# Changing a minibinder against an HxlR family regulator

The target is a bacterial transcriptional regulator of the HxlR family.

Target sequence: MKHITSRWGVLVLLVLAGETRRFSELRRLIGGVSERMLAQTLQWLEADGLVRRVAYEVVPPHVEYSLTPLGQQAAAKVRDLADWIEGSVPQIVQHWNQAPAN

Starting binder: DKYLYLIDLFAGALTILAEKVIELADDGGNASTSDVVKVPKLLYKRVKKSVVDLIKDTVGDPDERREAIKEAERILEDTFKEILPKILKKFQ

Folding the sequences together gives this model.
Amino acid sequence: MKHITSRWGVLVLLVLAGETRRFSELRRLIGGVSERMLAQTLQWLEADGLVRRVAYEVVPPHVEYSLTPLGQQAAAKVRDLADWIEGSVPQIVQHWNQAPAN
Amino acid sequence: DKYLYLIDLFAGALTILAEKVIELADDGGNASTSDVVKVPKLLYKRVKKSVVDLIKDTVGDPDERREAIKEAERILEDTFKEILPKILKKFQ
């Protein structure tokens, strides 16, 4: 695979964990990503089998994104890592020059 | 080929989460260089375990699984070597 799994791909997985979202919601929630880069990232994630895209034929047109089962597994692993960092790193940094509590 | 996109995903995760370590430690204490290296090394070990576990859960062929794990370990090590200097610079 020659597609770069960019940092945007990780953020998309985290934002889609447990919730279907529209393109505009993803762009707002991720912040700092261009429209072109987000669209390209979603296309790569869909091609890689991590993201599902559903286009509704309504007026106005409506497109939603969600995680596939494999995407959900990957996002869960990344979420566990993020949770560990948020829960542990501030405490570890705070106690670097102190005797370990454990 | 499937395991390559999983590996690339977790290499990206290592990079992003290393940036988050920097943000959370930015207000840190008076850490020595040896102490500062410990958190990134723990992150690297946890990321590696996460992708290896996912490969074990999703790649059924034993030979393909073994090669995927070797490739994951190589790519993640290379990624860690690339980002570690950036992390250390932030703590100095």

All structures and binding outcomes here are computed predictions, not measurements.

## 1. What happens on changing the binder's aspartate 8 to histidine and arginine 46 to isoleucine?

Prediction: Binding weakens sharply relative to the starting design, our reference. Asp8, in the binder's first helix, grazes target His3, while Arg46, in its second, rests on target Trp84. The variant cannot be placed reliably, leaving the cause unclear.

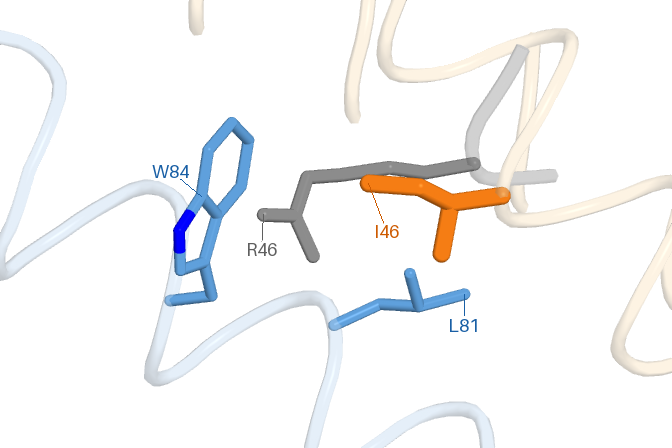
Arginine 46 to isoleucine near target Leu81 and Trp84, with the old side chain gray, the new orange and target residues blue. Here and below, any dashes link polar atoms that lie close in one sampled model; the text counts only contacts that most of the models share.

## 2. What about phenylalanine 10 to proline and valine 47 to leucine?

Prediction: Expected affinity drops steeply. The reference's Phe10 covers target Lys77, Val78 and Leu81, and its Val47 also meets Leu81. No dependable complex emerges, perhaps because proline removes the ring and disrupts the first helix.

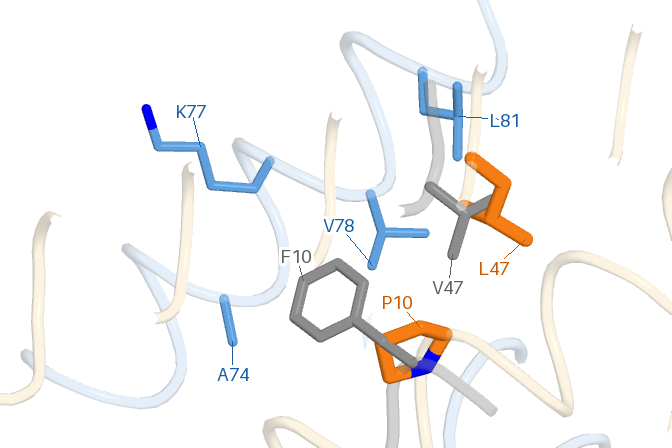
Phenylalanine 10 to proline and valine 47 to leucine, beside target Lys77, Val78 and Leu81.

## 3. What does leucine 24 to phenylalanine do?

Prediction: This change is expected to reduce affinity. Both side chains meet target Ile85 and Val89, so the contacts offer no explanation, though a rigid ring may fit less comfortably.

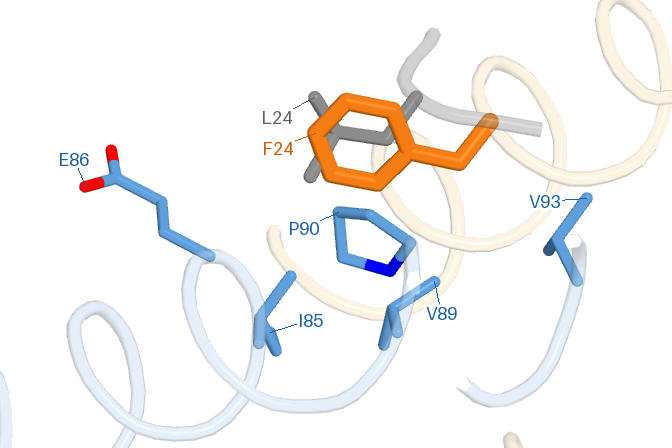
Leucine 24 to phenylalanine, near target Ile85 and Val89.

## 4. How does aspartate 35 to tryptophan fare?

Prediction: The model gives weaker binding. Tryptophan keeps aspartate's contact with target Trp96 and adds target Val93, but binder Val39 loses target Ile92. The extra bulk may unsettle neighboring packing.

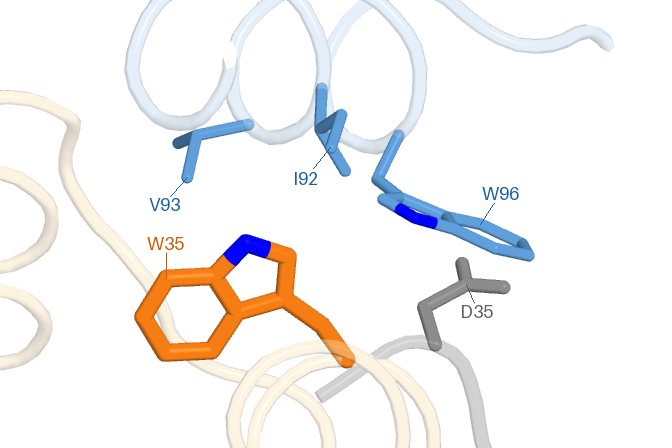
Aspartate 35 to tryptophan, near target Ile92, Val93 and Trp96.

## 5. What follows from leucine 17 to tyrosine and serine 50 to tyrosine?

Prediction: Modelled binding is far weaker. Binder Leu17 nestles among target Leu81, Ala82 and Ile85, and binder Ser50 meets target Lys77. Either tyrosine might crowd its site, but the variant's placement is too uncertain to tell.

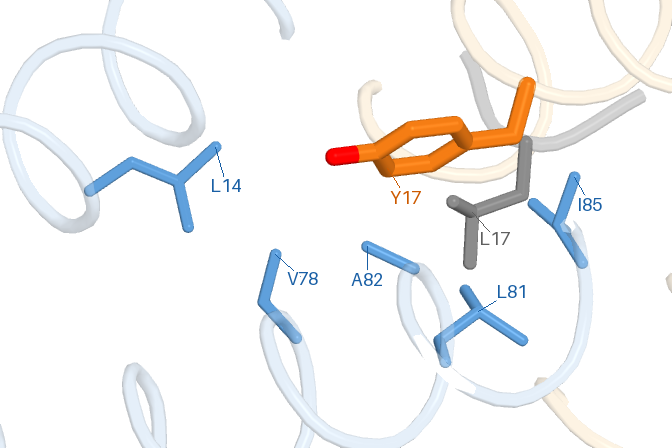
Leucine 17 to tyrosine, beside target Leu81, Ala82 and Ile85.

## 6. What about isoleucine 16 to methionine and arginine 46 to glutamate?

Prediction: Expected affinity barely moves, and the reference stays. Methionine keeps target Arg7 and Val10 and reaches Leu11. Glutamate leaves target Trp84 and only brushes Leu81, while binder Leu17 loses target Ile85 and binder Leu54 gains target Lys77. Gains and losses may cancel.

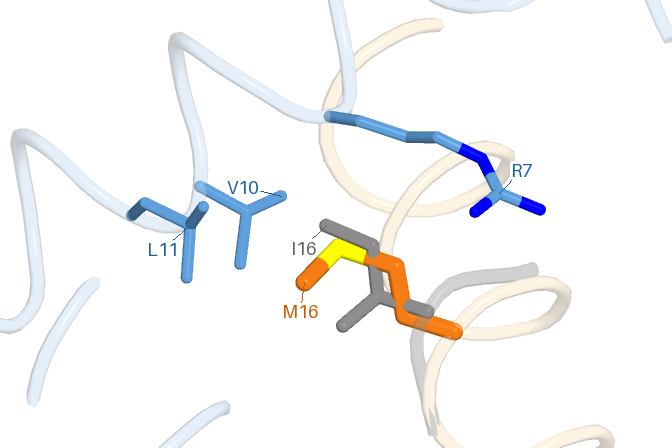
Isoleucine 16 to methionine, near target Arg7, Val10 and Leu11.

## 7. What does tyrosine 5 to phenylalanine do?

Prediction: The change is predicted to strengthen binding, making this the new reference. Tyrosine touches target Asp48, Leu50 and Leu70, whereas phenylalanine keeps only Asp48. The contacts don't explain the gain, though shedding a hydroxyl may make the ring easier to bury.

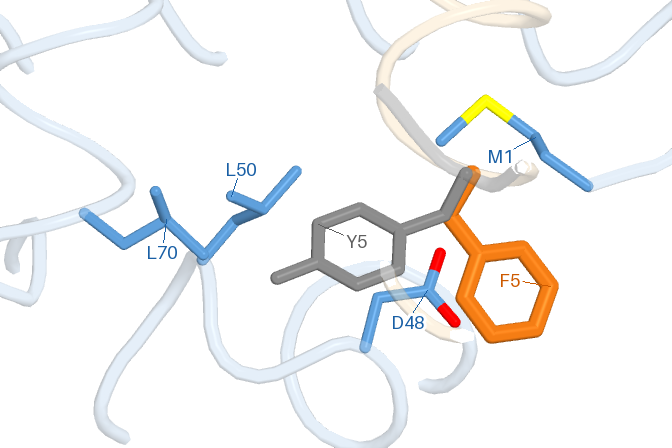
Tyrosine 5 to phenylalanine, near target Asp48, Leu50 and Leu70.

## 8. How do isoleucine 16 to methionine, arginine 46 to tryptophan and aspartate 57 to leucine fare?

Prediction: Together they are expected to reduce affinity greatly. The original residues meet target Arg7 and Val10, Trp84 and, faintly, Gln73, respectively. The variant has no trustworthy arrangement, but methionine's tolerance in variant 6 casts suspicion on the other changes.

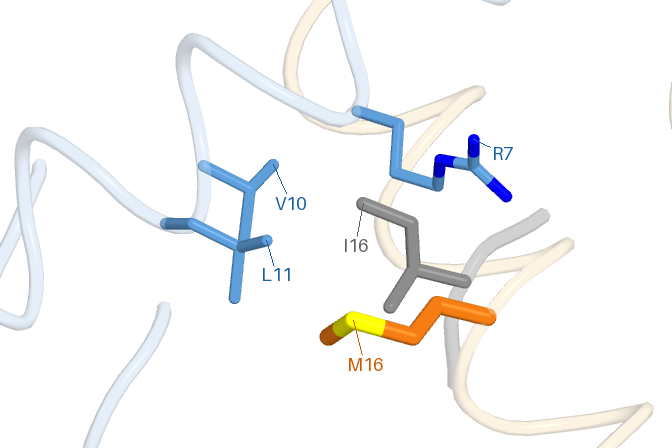
Isoleucine 16 to methionine, beside target Arg7, Val10 and Leu11.

## 9. What comes of leucine 9 to isoleucine and lysine 20 to methionine?

Prediction: A large loss of affinity is expected. Binder position 9 keeps target Leu13 but trades Val10 for Gly9 and Leu50. Met20 settles on target Ile85, which lysine only skims. Binder Leu24 loses Ile85, Val39 loses target Val89 and Ala25 gains target Trp96, suggesting a less favorable seating.

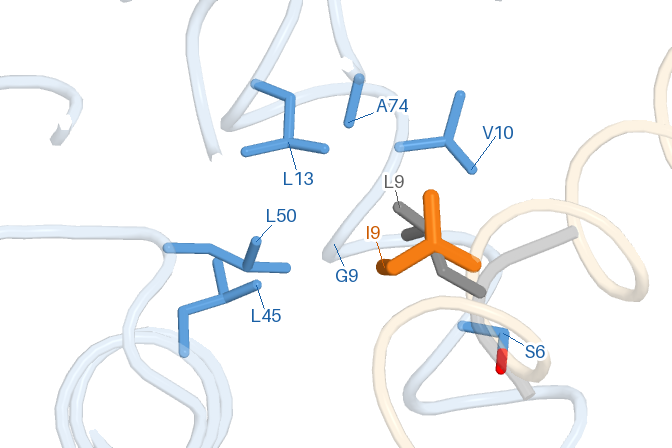
Leucine 9 to isoleucine, near target Gly9, Val10, Leu13 and Leu50.

## 10. What about aspartate 8 to glutamate, phenylalanine 10 to leucine and arginine 46 to lysine?

Prediction: These changes are predicted to weaken binding severely. In the reference, Asp8 grazes target Ser6, Phe10 covers target Ala74, Lys77 and Val78, and Arg46 meets target Trp84. No reliable complex forms, possibly because leucine cannot fill the ring's space.

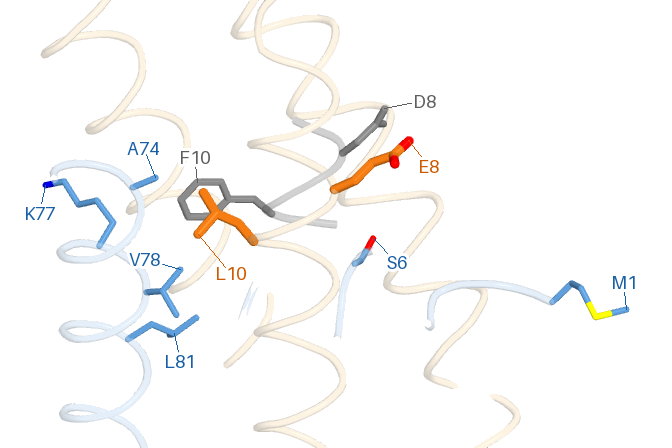
Phenylalanine 10 to leucine and aspartate 8 to glutamate, with target Ser6, Ala74, Lys77 and Val78.

## 11. What do alanine 13 to tryptophan and valine 36 to leucine do?

Prediction: Computed binding falls a long way. Binder Trp13 extends from target Val10 to Val78 and Leu81, while position 36 loses its faint touch on target Trp96. Binder Leu9, Phe10 and Ile16 lose target Leu13, Ala74 and Val10, respectively, as though the large ring props the helices apart.

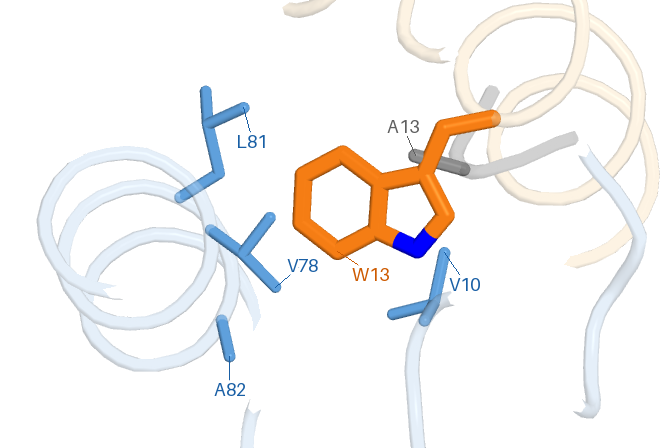
Alanine 13 to tryptophan, near target Val10, Val78 and Leu81.

## 12. How do leucine 17 to phenylalanine, valine 39 to alanine and arginine 46 to alanine fare?

Prediction: Affinity is expected to be much lower, and the binder's position is unresolved. Phenylalanine may crowd target Leu81, Ala82 and Ile85. The alanines shorten side chains that cover target Val89, Trp96 and Trp84, so no single change can be blamed.

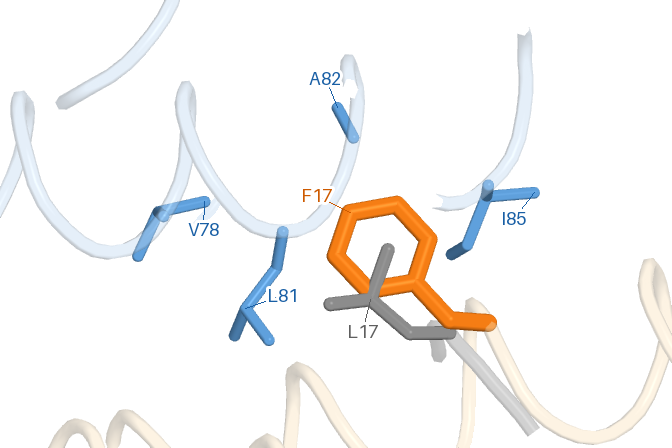
Leucine 17 to phenylalanine, beside target Leu81, Ala82 and Ile85.

## 13. What follows from leucine 9 to glutamine and leucine 24 to isoleucine?

Prediction: The pair is predicted to weaken binding greatly. Binder Gln9 leaves target Val10 and Leu13 for Leu50, and binder Ile24 swaps target Ile85 for Pro90 while keeping Val89. Contacts elsewhere with target Val10, Ala82 and Leu70 also disappear. A polar amide may suit the greasy patch poorly.

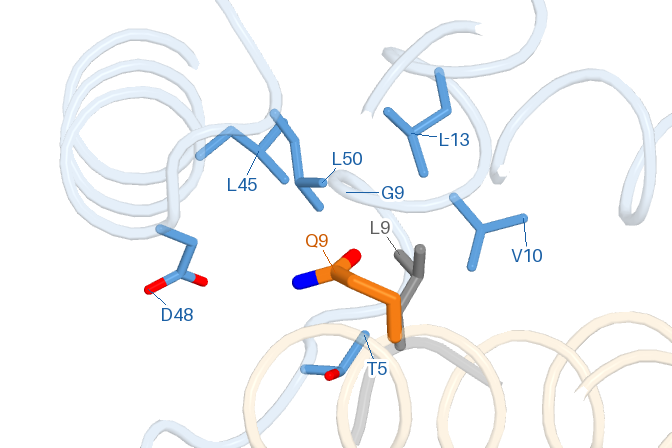
Leucine 9 to glutamine, near target Val10, Leu13 and Leu50.

## 14. What about glycine 12 to serine and isoleucine 16 to methionine?

Prediction: This pair is expected to enhance affinity and becomes the reference. Binder Ser12 sits against target Ser6, which glycine hardly reaches, and Met16 again adds target Leu11. Binder Leu24 and Val39 lose target Ile85 and Val89, respectively. Serine may fill a gap and steady the helix, but its contribution is not isolated.

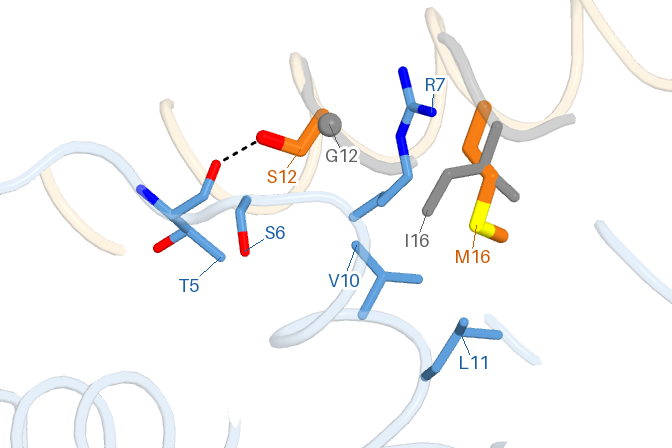
Isoleucine 16 to methionine and glycine 12 to serine, near target Ser6, Arg7, Val10 and Leu11.

## 15. What do aspartate 8 to glutamate and aspartate 35 to asparagine do?

Prediction: Modelled binding is essentially unchanged, so neither is kept. Binder Asn35 preserves the contact with target Trp96. The longer Glu8 gains a salt bridge to target Lys2, which may be worth little if exposed to water.

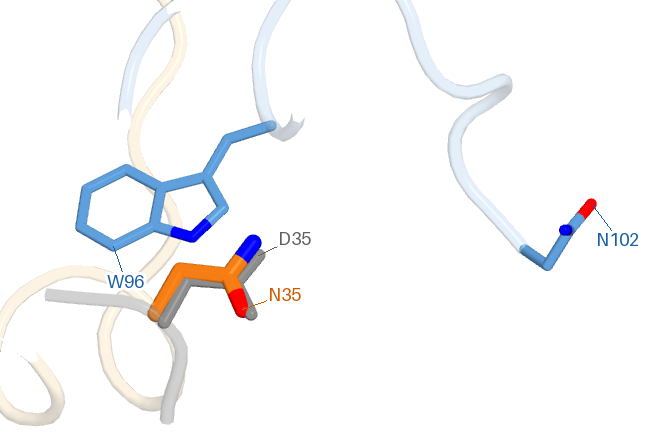
Aspartate 35 to asparagine, near target Trp96 and Asn102.

## 16. How do phenylalanine 10 to glutamine, alanine 13 to tryptophan and arginine 46 to isoleucine fare?

Prediction: Expected affinity plunges, with no credible placement for the binder. The variant gives up the ring covering target Ala74, Lys77, Val78 and Leu81, adds bulk beside target Val10 and replaces a partner of target Trp84. Any of these could contribute.

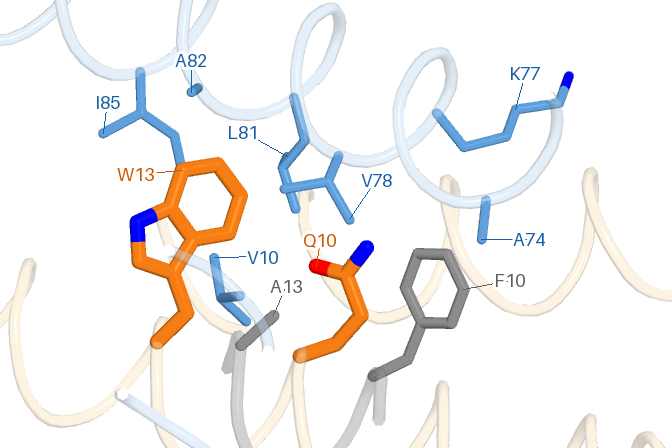
Alanine 13 to tryptophan and phenylalanine 10 to glutamine, near target Val10, Lys77, Val78 and Leu81.

## 17. What comes of leucine 9 to valine, alanine 13 to valine and threonine 58 to alanine?

Prediction: The combination is predicted to strengthen binding and is carried forward as the reference. Binder Val9 keeps target Val10 and trades Leu13 for Ser6 and Gly9. Binder Val13 adds target Val78 to Val10, and Ala58 retains threonine's contact with target Leu70.

Binder Phe5, which in the preceding reference lies against target Asp48, Leu50 and Leu70, moves toward target Thr5. The backbone of binder Tyr3 and Leu4 now hydrogen-bonds to target Asp48. Together, the changes seem to let the first helix settle more snugly.

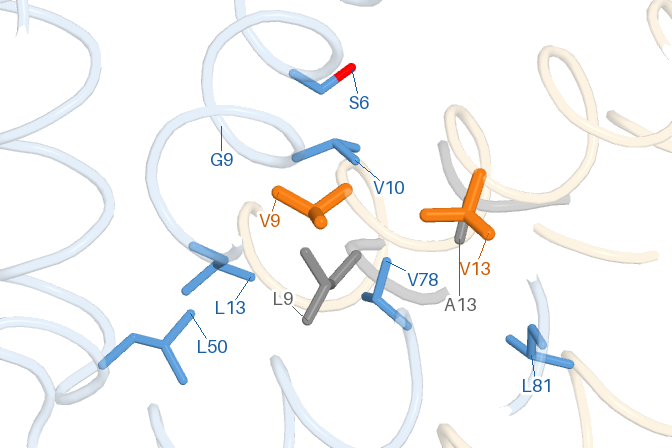
Leucine 9 to valine and alanine 13 to valine, near target Ser6, Gly9, Val10 and Val78.

## 18. What about phenylalanine 5 to glutamate, phenylalanine 10 to leucine and methionine 16 to leucine?

Prediction: Binding weakens drastically in the model, and the complex becomes uncertain. Glutamate replaces a ring lodged against target Thr41, Trp44 and Leu45, bringing negative charge near target Asp48. The leucines also alter side chains facing target Val78 and Val10, so blame cannot be assigned.

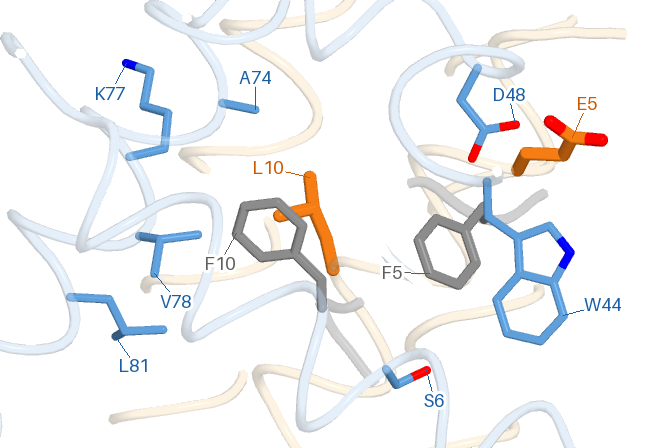
Phenylalanine 5 to glutamate and phenylalanine 10 to leucine, near target Trp44, Asp48, Val78 and Leu81.

## 19. What do aspartate 8 to glutamate and arginine 46 to lysine do?

Prediction: Expected affinity holds about level, and the reference stands. Binder Glu8 again forms a salt bridge with target Lys2, and Lys46 rests on target Trp84 as arginine does. This points to phenylalanine 10 to leucine as the problem in variant 10, although the reference differs.

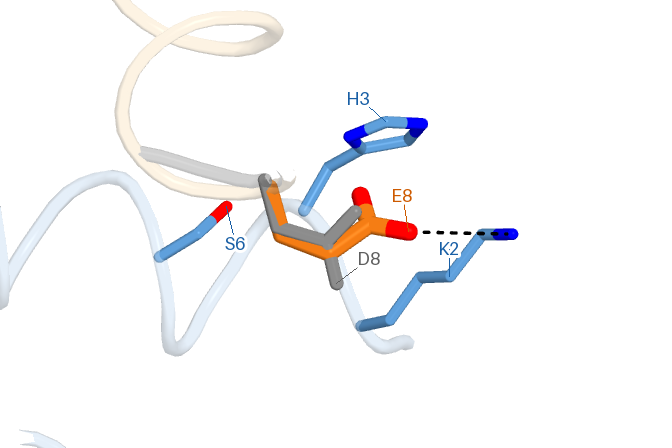
Aspartate 8 to glutamate, near target Lys2, His3 and Ser6.

## What this target wants

The best design is variant 17, which also carries the changes from variants 7 and 14. It is predicted to bind far more strongly than the start, with a confidently modelled interface.

Final binder: DKYLFLIDVFASVLTMLAEKVIELADDGGNASTSDVVKVPKLLYKRVKKSVVDLIKDAVGDPDERREAIKEAERILEDTFKEILPKILKKFQ

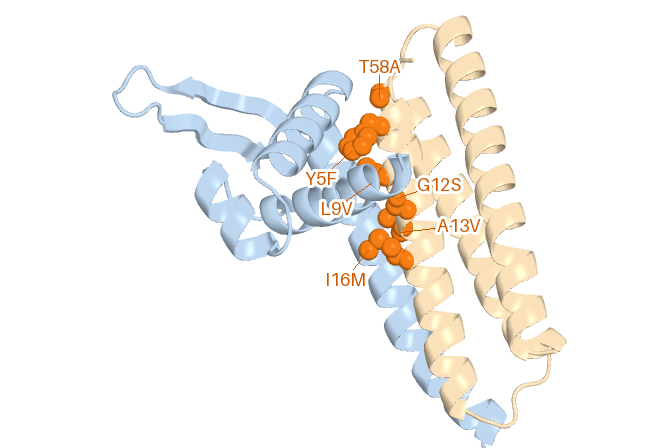
The final complex, with the target pale blue, the binder pale orange and side chains that differ from the start as orange spheres.

The predictions favor a closely fitted, mostly hydrophobic first helix. Phe5 lies against target Trp44 and Leu45, with the nearby backbone hydrogen-bonding to target Asp48. Binder Phe10 covers target Val78 and Leu81, and every variant replacing it fares much worse, though always alongside other changes.

Around target Ser6, Arg7 and Val10, the favored binder residues are compact valines at 9 and 13, a small serine at 12 and a flexible methionine at 16. Leucines at 17 and 24 suit the target's nonpolar stretch from Leu81 to Val89.

The binder's second helix covers target Trp84 with Val39, Leu42 and Leu43, and meets target Trp96 with a small polar residue at 35. Binder Glu19 and Asp53 form salt bridges with target Arg7 and Lys77. Positions 8 and 46 tolerate some polar alternatives without predicted gain.

The predictions discourage aromatic bulk at binder positions 24 and 35 and, less certainly, at 13 and 17. Glutamine at 9 and glutamate at 5 also look unfavorable, though neither is tested alone.